Minibinder variants against a PqqD family protein

The starting design is an 81-residue minibinder that lays its second strand along a strand of its target, a PqqD family protein from Alphaproteobacteria. A loop and the second helix make contacts on either side. All structures and binding effects here are computed predictions, not experimental findings.

Target sequence: MAVSSNFPEPDDLINTAVFHIVDTACFLWETMDDAYVIYDKRSGHSQVLNDFAREIFALFEDGPCSLPDLLIAFEEILERPVEDELKQQIRQTIVIFDSMGLIEPIMSEQEK

Starting design: RRYRPGERLPPVLVRPWGVGNRVTVQTIEPTDAETDEETIALLARSFRSLPPRDRRELARLLRRAFGFPDEIAREILRRAQ

Backbone model:
């Protein structure tokens, strides 16, 4: 019996994996009057974060986070449950940060 | 990112990232535009997909960080409508 590896869809990975900020030596960042800007030395792109993205990035600066971790943090900040629309926005921000190479999943070796 | 007076507009565009009318991140990236008109057209097109408040905020950033003249920023906003 040949069992192909069943990889979770990207959505499943985004929903469960723990992400951490890539080596911060790759970045310069600066607060401008009304913008938070991260210059990525690797690409030459400037990433302009709104307040929402800045808050999520700050949570990653505190340590590795999964989507459930972020939802708990947001529920504490809001003092109410995170609604589906907001959950999707947080999730999409993870996807965006991962696409830009700002964060990456922490991958365990498959030795277990 | 650097602007020198008297030179062509920085050849950049903006890529919004987000879902629906919520833009979380905007990437300002270099382009291969060869004229100011190409840069203005690319920026106007990318601005068109943004909510009006985000357009205004980004136009301020182009003026302050990238040195775009006020009249050029207004033209980009006008074309984006």
């Amino acid at each position: 019996m040949a069992v192909s590896s069943n990889f979770p869809e990207p959505d499943d990975l985004i929903n469960t994996a723990v992400f951490h900020i890539v080596d911060t030596a790759c970045f310069l960042w600066e607060t401008m009057d009304d913008a938070y800007v991260i210059y990525d030395k690797r690409s030459g792109h400037s990433q302009v974060l709104n307040d929402f993205a800045r808050e999520i990035f700050a949570l990653f600066e505190d340590g590795p986070c999964s989507l459930p971790d972020l939802l708990i943090a947001f529920e504490e900040i809001l003092e109410r449950p995170v609604e589906d629309e907001l959950k999707q926005q947080i999730r999409q921000t993870i996807v965006i940060f991962d696409s830009m190479g700002l964060i990456e999943p922490i991958m365990s070796e498959q030795e277990k | 990112r650097r602007y020198r007076p008297g030179e062509r507009l920085p050849p950049v565009l903006v890529r919004p990232w987000g879902v629906g009318n919520r833009v979380t991140v905007q990437t300002i990236e270099p382009t291969d535009a060869e004229t100011d008109e190409e840069t203005i057209a690319l920026l106007a097109r990318s601005f068109r997909s943004l909510p009006p408040r985000d357009r205004r905020e980004l136009a301020r950033l182009l003026r302050r960080a990238f040195g775009f003249p006020d009249e050029i920023a207004r033209e980009i906003l006008r074309r984006a409508q």

Binder Thr24, Gln26 and Ile28 pair with the backbone of target Asn50, Val48 and Ser46. In the binder's loop, Trp17 and Val19 lean on a target helix, while its second helix covers target Met32. Each design below is made from, and compared with, the best so far, called the template.

G18L+I28Q changes loop residue Gly18, which grazes target Gln92 and Ile96, and strand residue Ile28, which pairs with target Ser46 and rests on Val48. Predicted engagement of the target wanes, and the template stays. The variant cannot be placed reliably. Losing a hydrophobic side chain beside target Val48 may hurt, as may losing a flexible glycine.

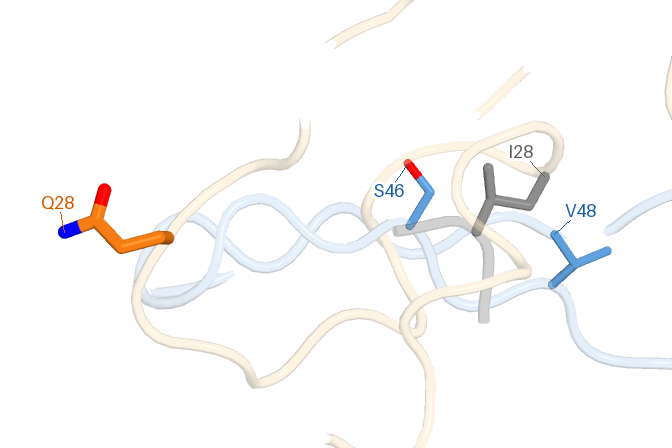
I28Q laid onto the template's pose, with the old side chain gray, the new one orange, and target Ser46 and Val48 blue. Only one of the repeated predictions is pictured each time, with dashes for its possible hydrogen bonds; the text goes by what most predictions agree on, which may be fewer bonds.

Q26Y+A65L replaces Gln26, paired with target Val48, and helix residue Ala65, which touches target Met32. Versus the template, this design is predicted to bind better, and both mutations carry forward. Tyr26 keeps the backbone bond, while Leu65 reaches target Val37 as well as Met32. Fuller hydrophobic packing is a plausible cause, though neither mutation is tested alone.

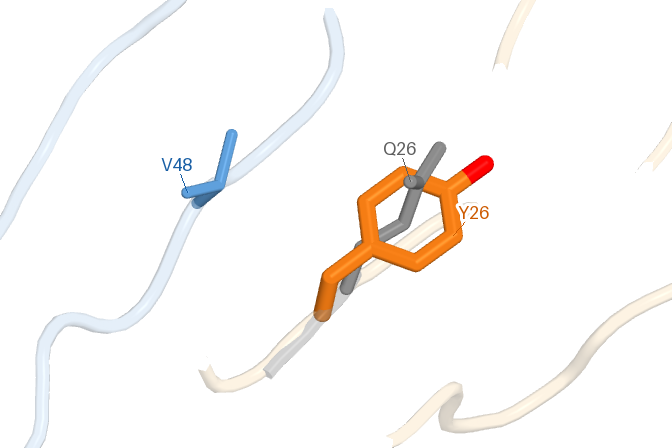
Q26Y beside target Val48.

T27H alters strand residue Thr27, which lies against target His45 and Gln47. The change sharply decreases the binder's predicted affinity and is dropped. No dependable pose emerges, so contacts offer no explanation, but a ring may be too bulky here.

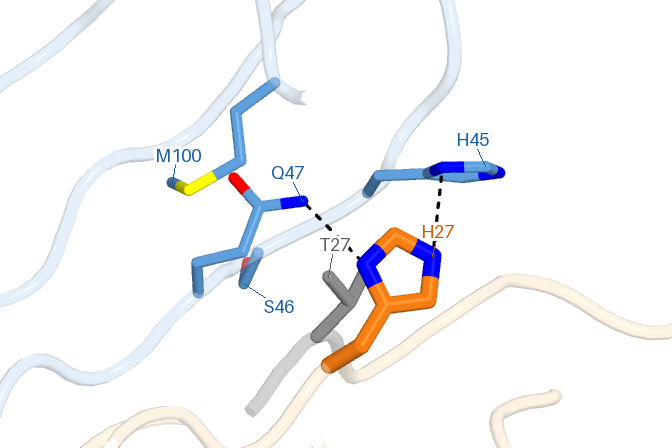
T27H with target His45, Ser46, Gln47 and Met100.

E57L+L61I acts on the second helix, where Glu57 skims target Asp34 and Ala35, and Leu61 contacts target Met32, Ala35 and Val48. The pair greatly improves modelled binding and joins the template. Leu57 settles on target Ala35, and Ile61 holds target Met32 and Val48. The gain could come from removing a negative charge near target Asp34, from a better nonpolar fit, or both.

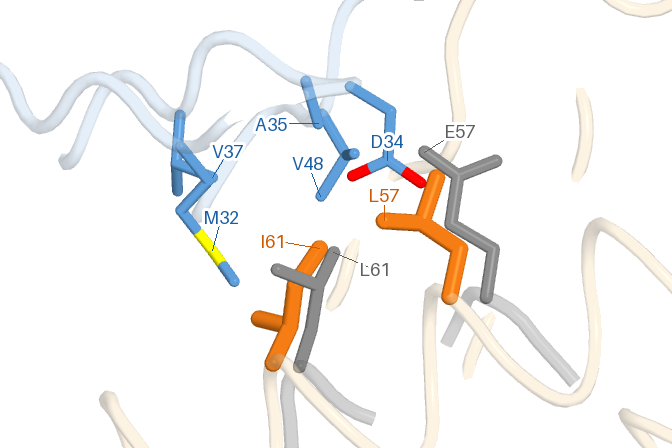
E57L+L61I among target Met32, Asp34, Ala35, Val37 and Val48.

W17F+T27L swaps Trp17, which covers target Ile96 and Met100, and Thr27, which touches target His45 and hydrogen-bonds to Gln47. Predicted binding is about flat, so the template stands. Phe17 keeps both contacts and adds target Ser99, while Leu27 retains only target His45. The threonine's hydrogen bond may be dispensable, or new loop contacts may offset its loss.

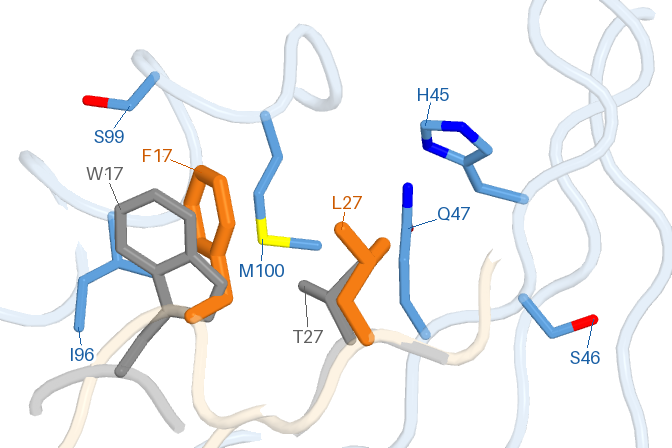
W17F+T27L with target His45, Gln47, Ile96, Ser99 and Met100.

Y26G+F66A removes the rings of Tyr26, paired with target Val48, and helix residue Phe66, which only brushes target Ser46. This variant is predicted to be a far weaker binder than the template and is set aside. Gly26 keeps its backbone bond, but binder Thr24 loses its pairing with target Asn50. Glycine may loosen the strand, and either ring may support the binder's own fold.

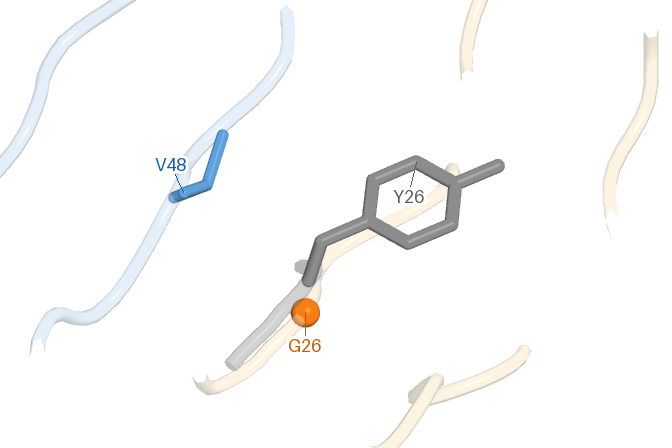
Y26G beside target Val48.

V25I enlarges strand residue Val25, which sits among target Gln47, Leu49, Ile96 and Met100. Computed engagement intensifies greatly, and this design becomes the template. Ile25 contacts target Leu49, Ala53 and Ile96. In the binder's loop, Asn21 gains a hydrogen bond to target Gln89, and Arg22 reaches target Asn50 and Leu86. The extra carbon probably fills a hydrophobic hollow better and may help seat the loop.

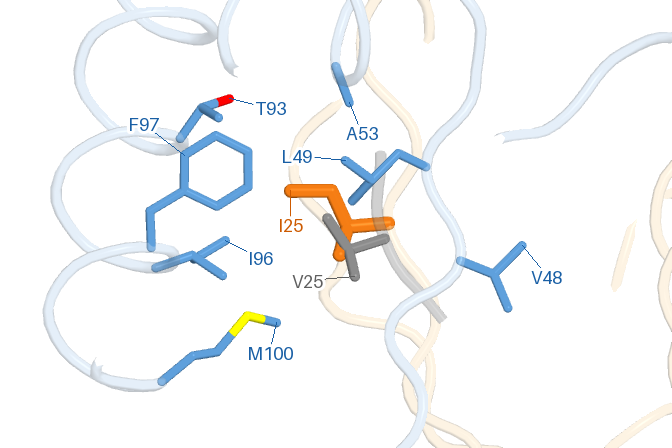
V25I surrounded by target Leu49, Ala53, Ile96, Phe97 and Met100.

T27I+L58F replaces Thr27, hydrogen-bonded to target Gln47, and helix residue Leu58, which rests on target Val48. Versus the template, the pair is expected to bind far worse, and it is not kept. Ile27 loses target Gln47, Phe58 stays on target Val48, and the loop gives up packing against target Gln89, Gln92 and Ile96. Either larger side chain could be shifting the binder.

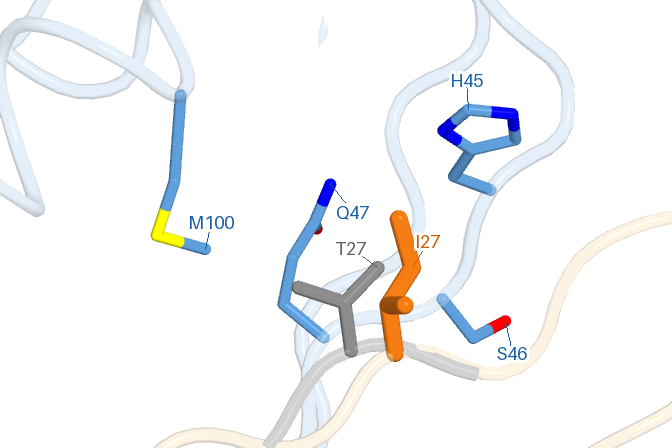
T27I with target His45, Ser46, Gln47 and Met100.

R53H+R60L changes two helix arginines. Arg53 has no lasting target contact, while Arg60 touches target Met32 and forms a salt bridge with Asp34. The change scarcely alters predicted affinity, and the template remains. His53 just reaches target Asp34 and Leu60 still covers target Met32, suggesting that the salt bridge adds little.

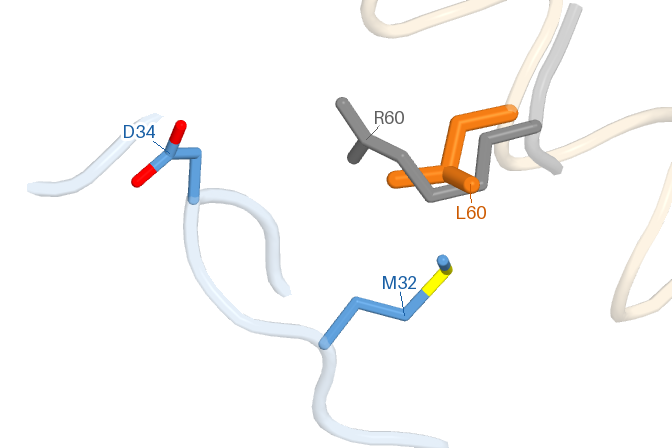
R60L beside target Met32 and Asp34.

T27Y puts an aromatic ring in place of Thr27, next to target His45 and Gln47. It greatly weakens modelled binding and is dropped. Tyr27 trades target His45 and the Gln47 hydrogen bond for contacts with Ile96 and Met100, and binder Asn21 and Arg22 lose hydrogen bonds to target Gln89. As with histidine, the ring seems too large to fit without disturbance.

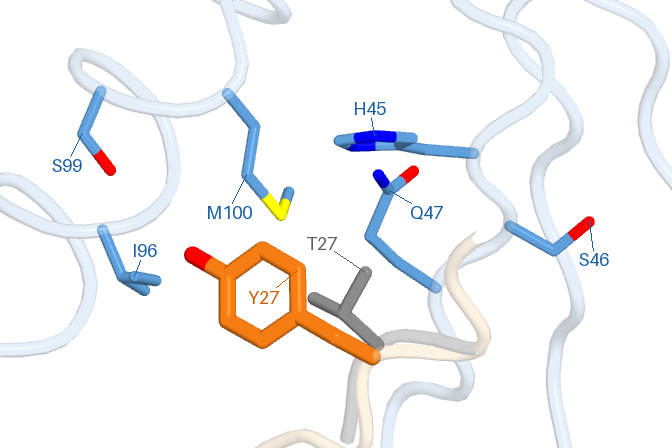
T27Y with target His45, Gln47, Ile96 and Met100.

W17Q+N21L alters Trp17, lying on target Ile96 and Met100, and Asn21, hydrogen-bonded to target Gln89. Predicted binding is sharply down, leaving the template in place. Gln17 keeps only target Met100, and Leu21 hardly meets target Gln89. The likely costs are poorer cover of a hydrophobic patch and a lost polar link.

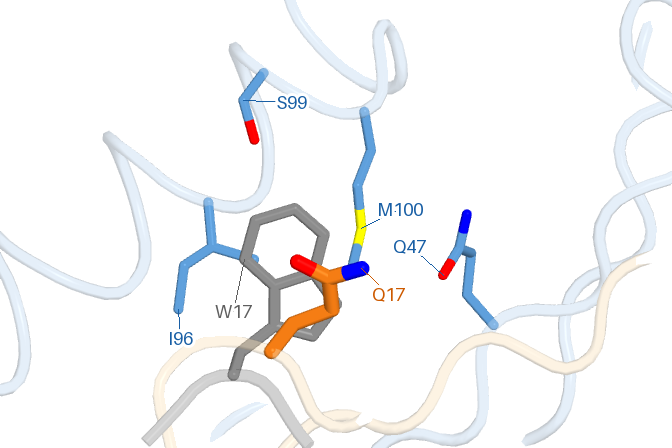
W17Q near target Gln47, Ile96, Ser99 and Met100.

N21P+R22A changes Asn21, the partner of target Gln89, and its neighbor Arg22, which has backbone hydrogen bonds with target Asn50 and Gln89, a salt bridge to Glu83 and packing against Leu86. The variant is modelled as a weaker binder than the template and is not adopted. Pro21 makes only glancing contacts, and Ala22 keeps just the bond to target Asn50. The loop probably loses anchoring, and proline may also reshape it.

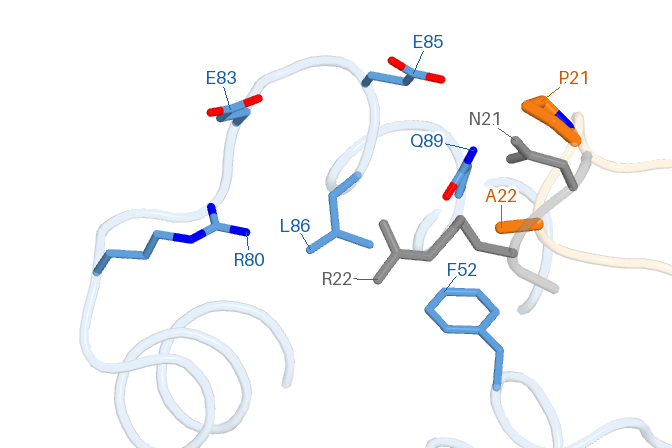
N21P+R22A with target Glu83, Glu85, Leu86 and Gln89.

N21L alone replaces the asparagine that hydrogen-bonds to target Gln89. Predicted engagement wanes, so Asn21 stays. Leu21 lies against target Gln89 and Gln92, but binder Val19 loses those same contacts. Nonpolar packing appears a poor substitute for the bond. The steeper fall with W17Q+N21L suggests that W17Q carries its own cost.

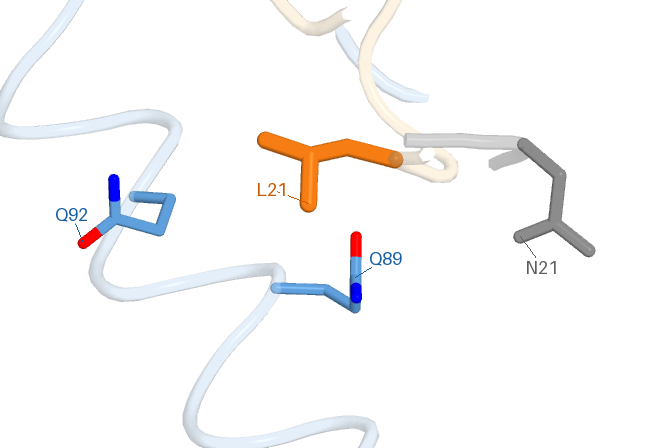
N21L by target Gln89 and Gln92, with the template laid onto the new pose.

I61Y replaces helix residue Ile61, nestled against target Met32, Val37 and Val48. Versus the template, it is predicted to bind far worse and is discarded. Tyr61 touches target Ala35 in place of Val37, while binder Arg60 and Leu65 lose target Met32 and Glu30, respectively. The ring may crowd the helix, or its hydroxyl may suit the nonpolar patch poorly.

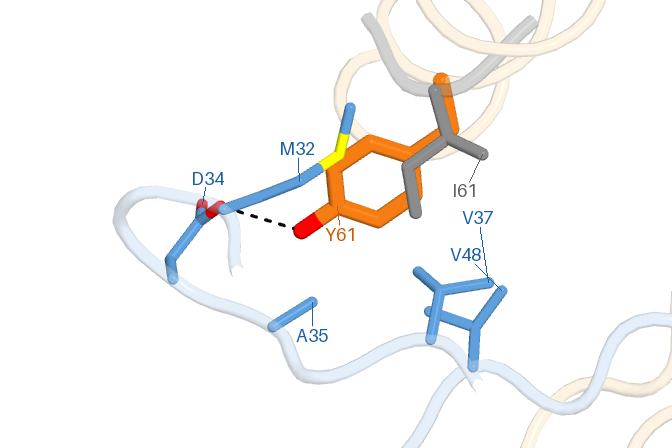
I61Y among target Met32, Ala35, Val37 and Val48.

W17H+R22G changes Trp17, over target Ile96 and Met100, and Arg22, which engages target Asn50, Glu83, Leu86 and Gln89. The change decreases computed affinity, and the template holds. His17 keeps both contacts, but Gly22 makes almost none, and binder Val23 loses its bond to target Gln89. This points to a slacker loop, although the more polar histidine may contribute.

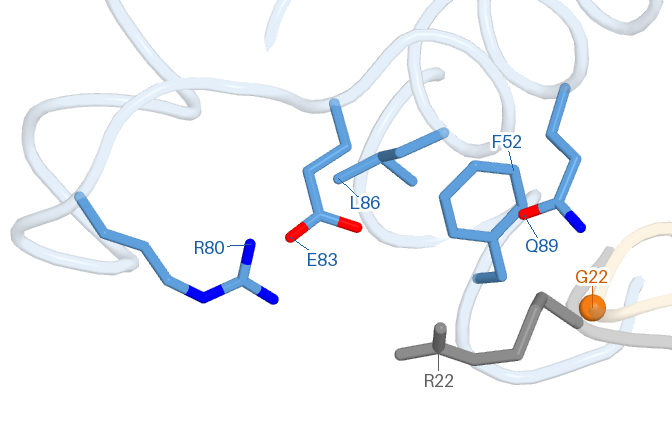
R22G with target Phe52, Glu83, Leu86 and Gln89.

I61F brings a ring without a hydroxyl to where Ile61 meets target Met32, Val37 and Val48. It greatly weakens predicted binding and is not retained. Phe61 keeps all three contacts and adds target Ala35, but binder Arg60 again leaves target Met32. Since both aromatics fare badly, bulk or shape is a likelier cause than polarity.

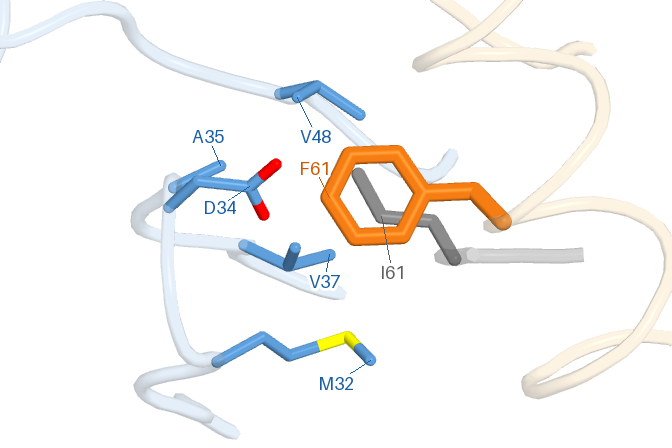
I61F among target Met32, Ala35, Val37 and Val48.

The best design overall carries V25I+Q26Y+E57L+L61I+A65L. Its interface is modelled with confidence, and it is predicted to bind far better than the starting design.

Final design: RRYRPGERLPPVLVRPWGVGNRVTIYTIEPTDAETDEETIALLARSFRSLPPRDRRLLARILRRLFGFPDEIAREILRRAQ

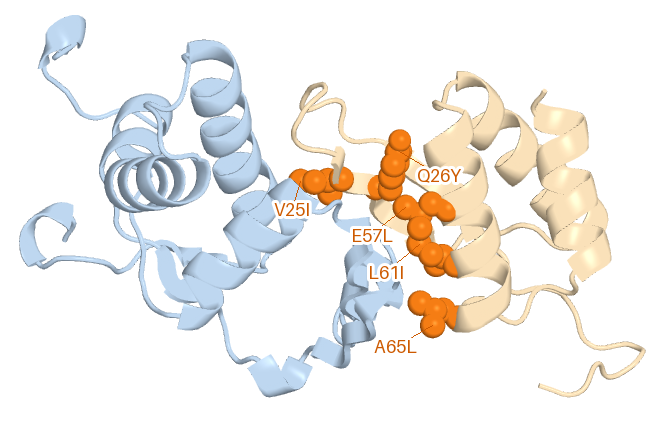
The final complex, with the target pale blue, the binder pale orange and side chains that differ from the start as orange spheres.

Against this target, the predictions favor a binder strand whose positions 24, 26 and 28 pair with target Asn50, Val48 and Ser46. Isoleucine at 25, facing target Leu49, Ala53 and Ile96, is the clearest single gain. Position 27 suits a compact threonine, with leucine tolerated alongside W17F. On the helix, the predictions favor aliphatic side chains at 57, 58, 61 and 65 over target Met32, Ala35, Val37 and Val48, while the charge at 60 looks optional.

In the binder's loop, they favor a hydrophobic aromatic at 17 over target Ile96 and Met100, with Asn21 and Arg22 supplying polar links around target Gln89. They argue against rings at 27 or 61 and leucine at 21 and, on the evidence of paired mutations only, against glutamine at 17 or 28 and stripping the side chains at 22, 26 or 66.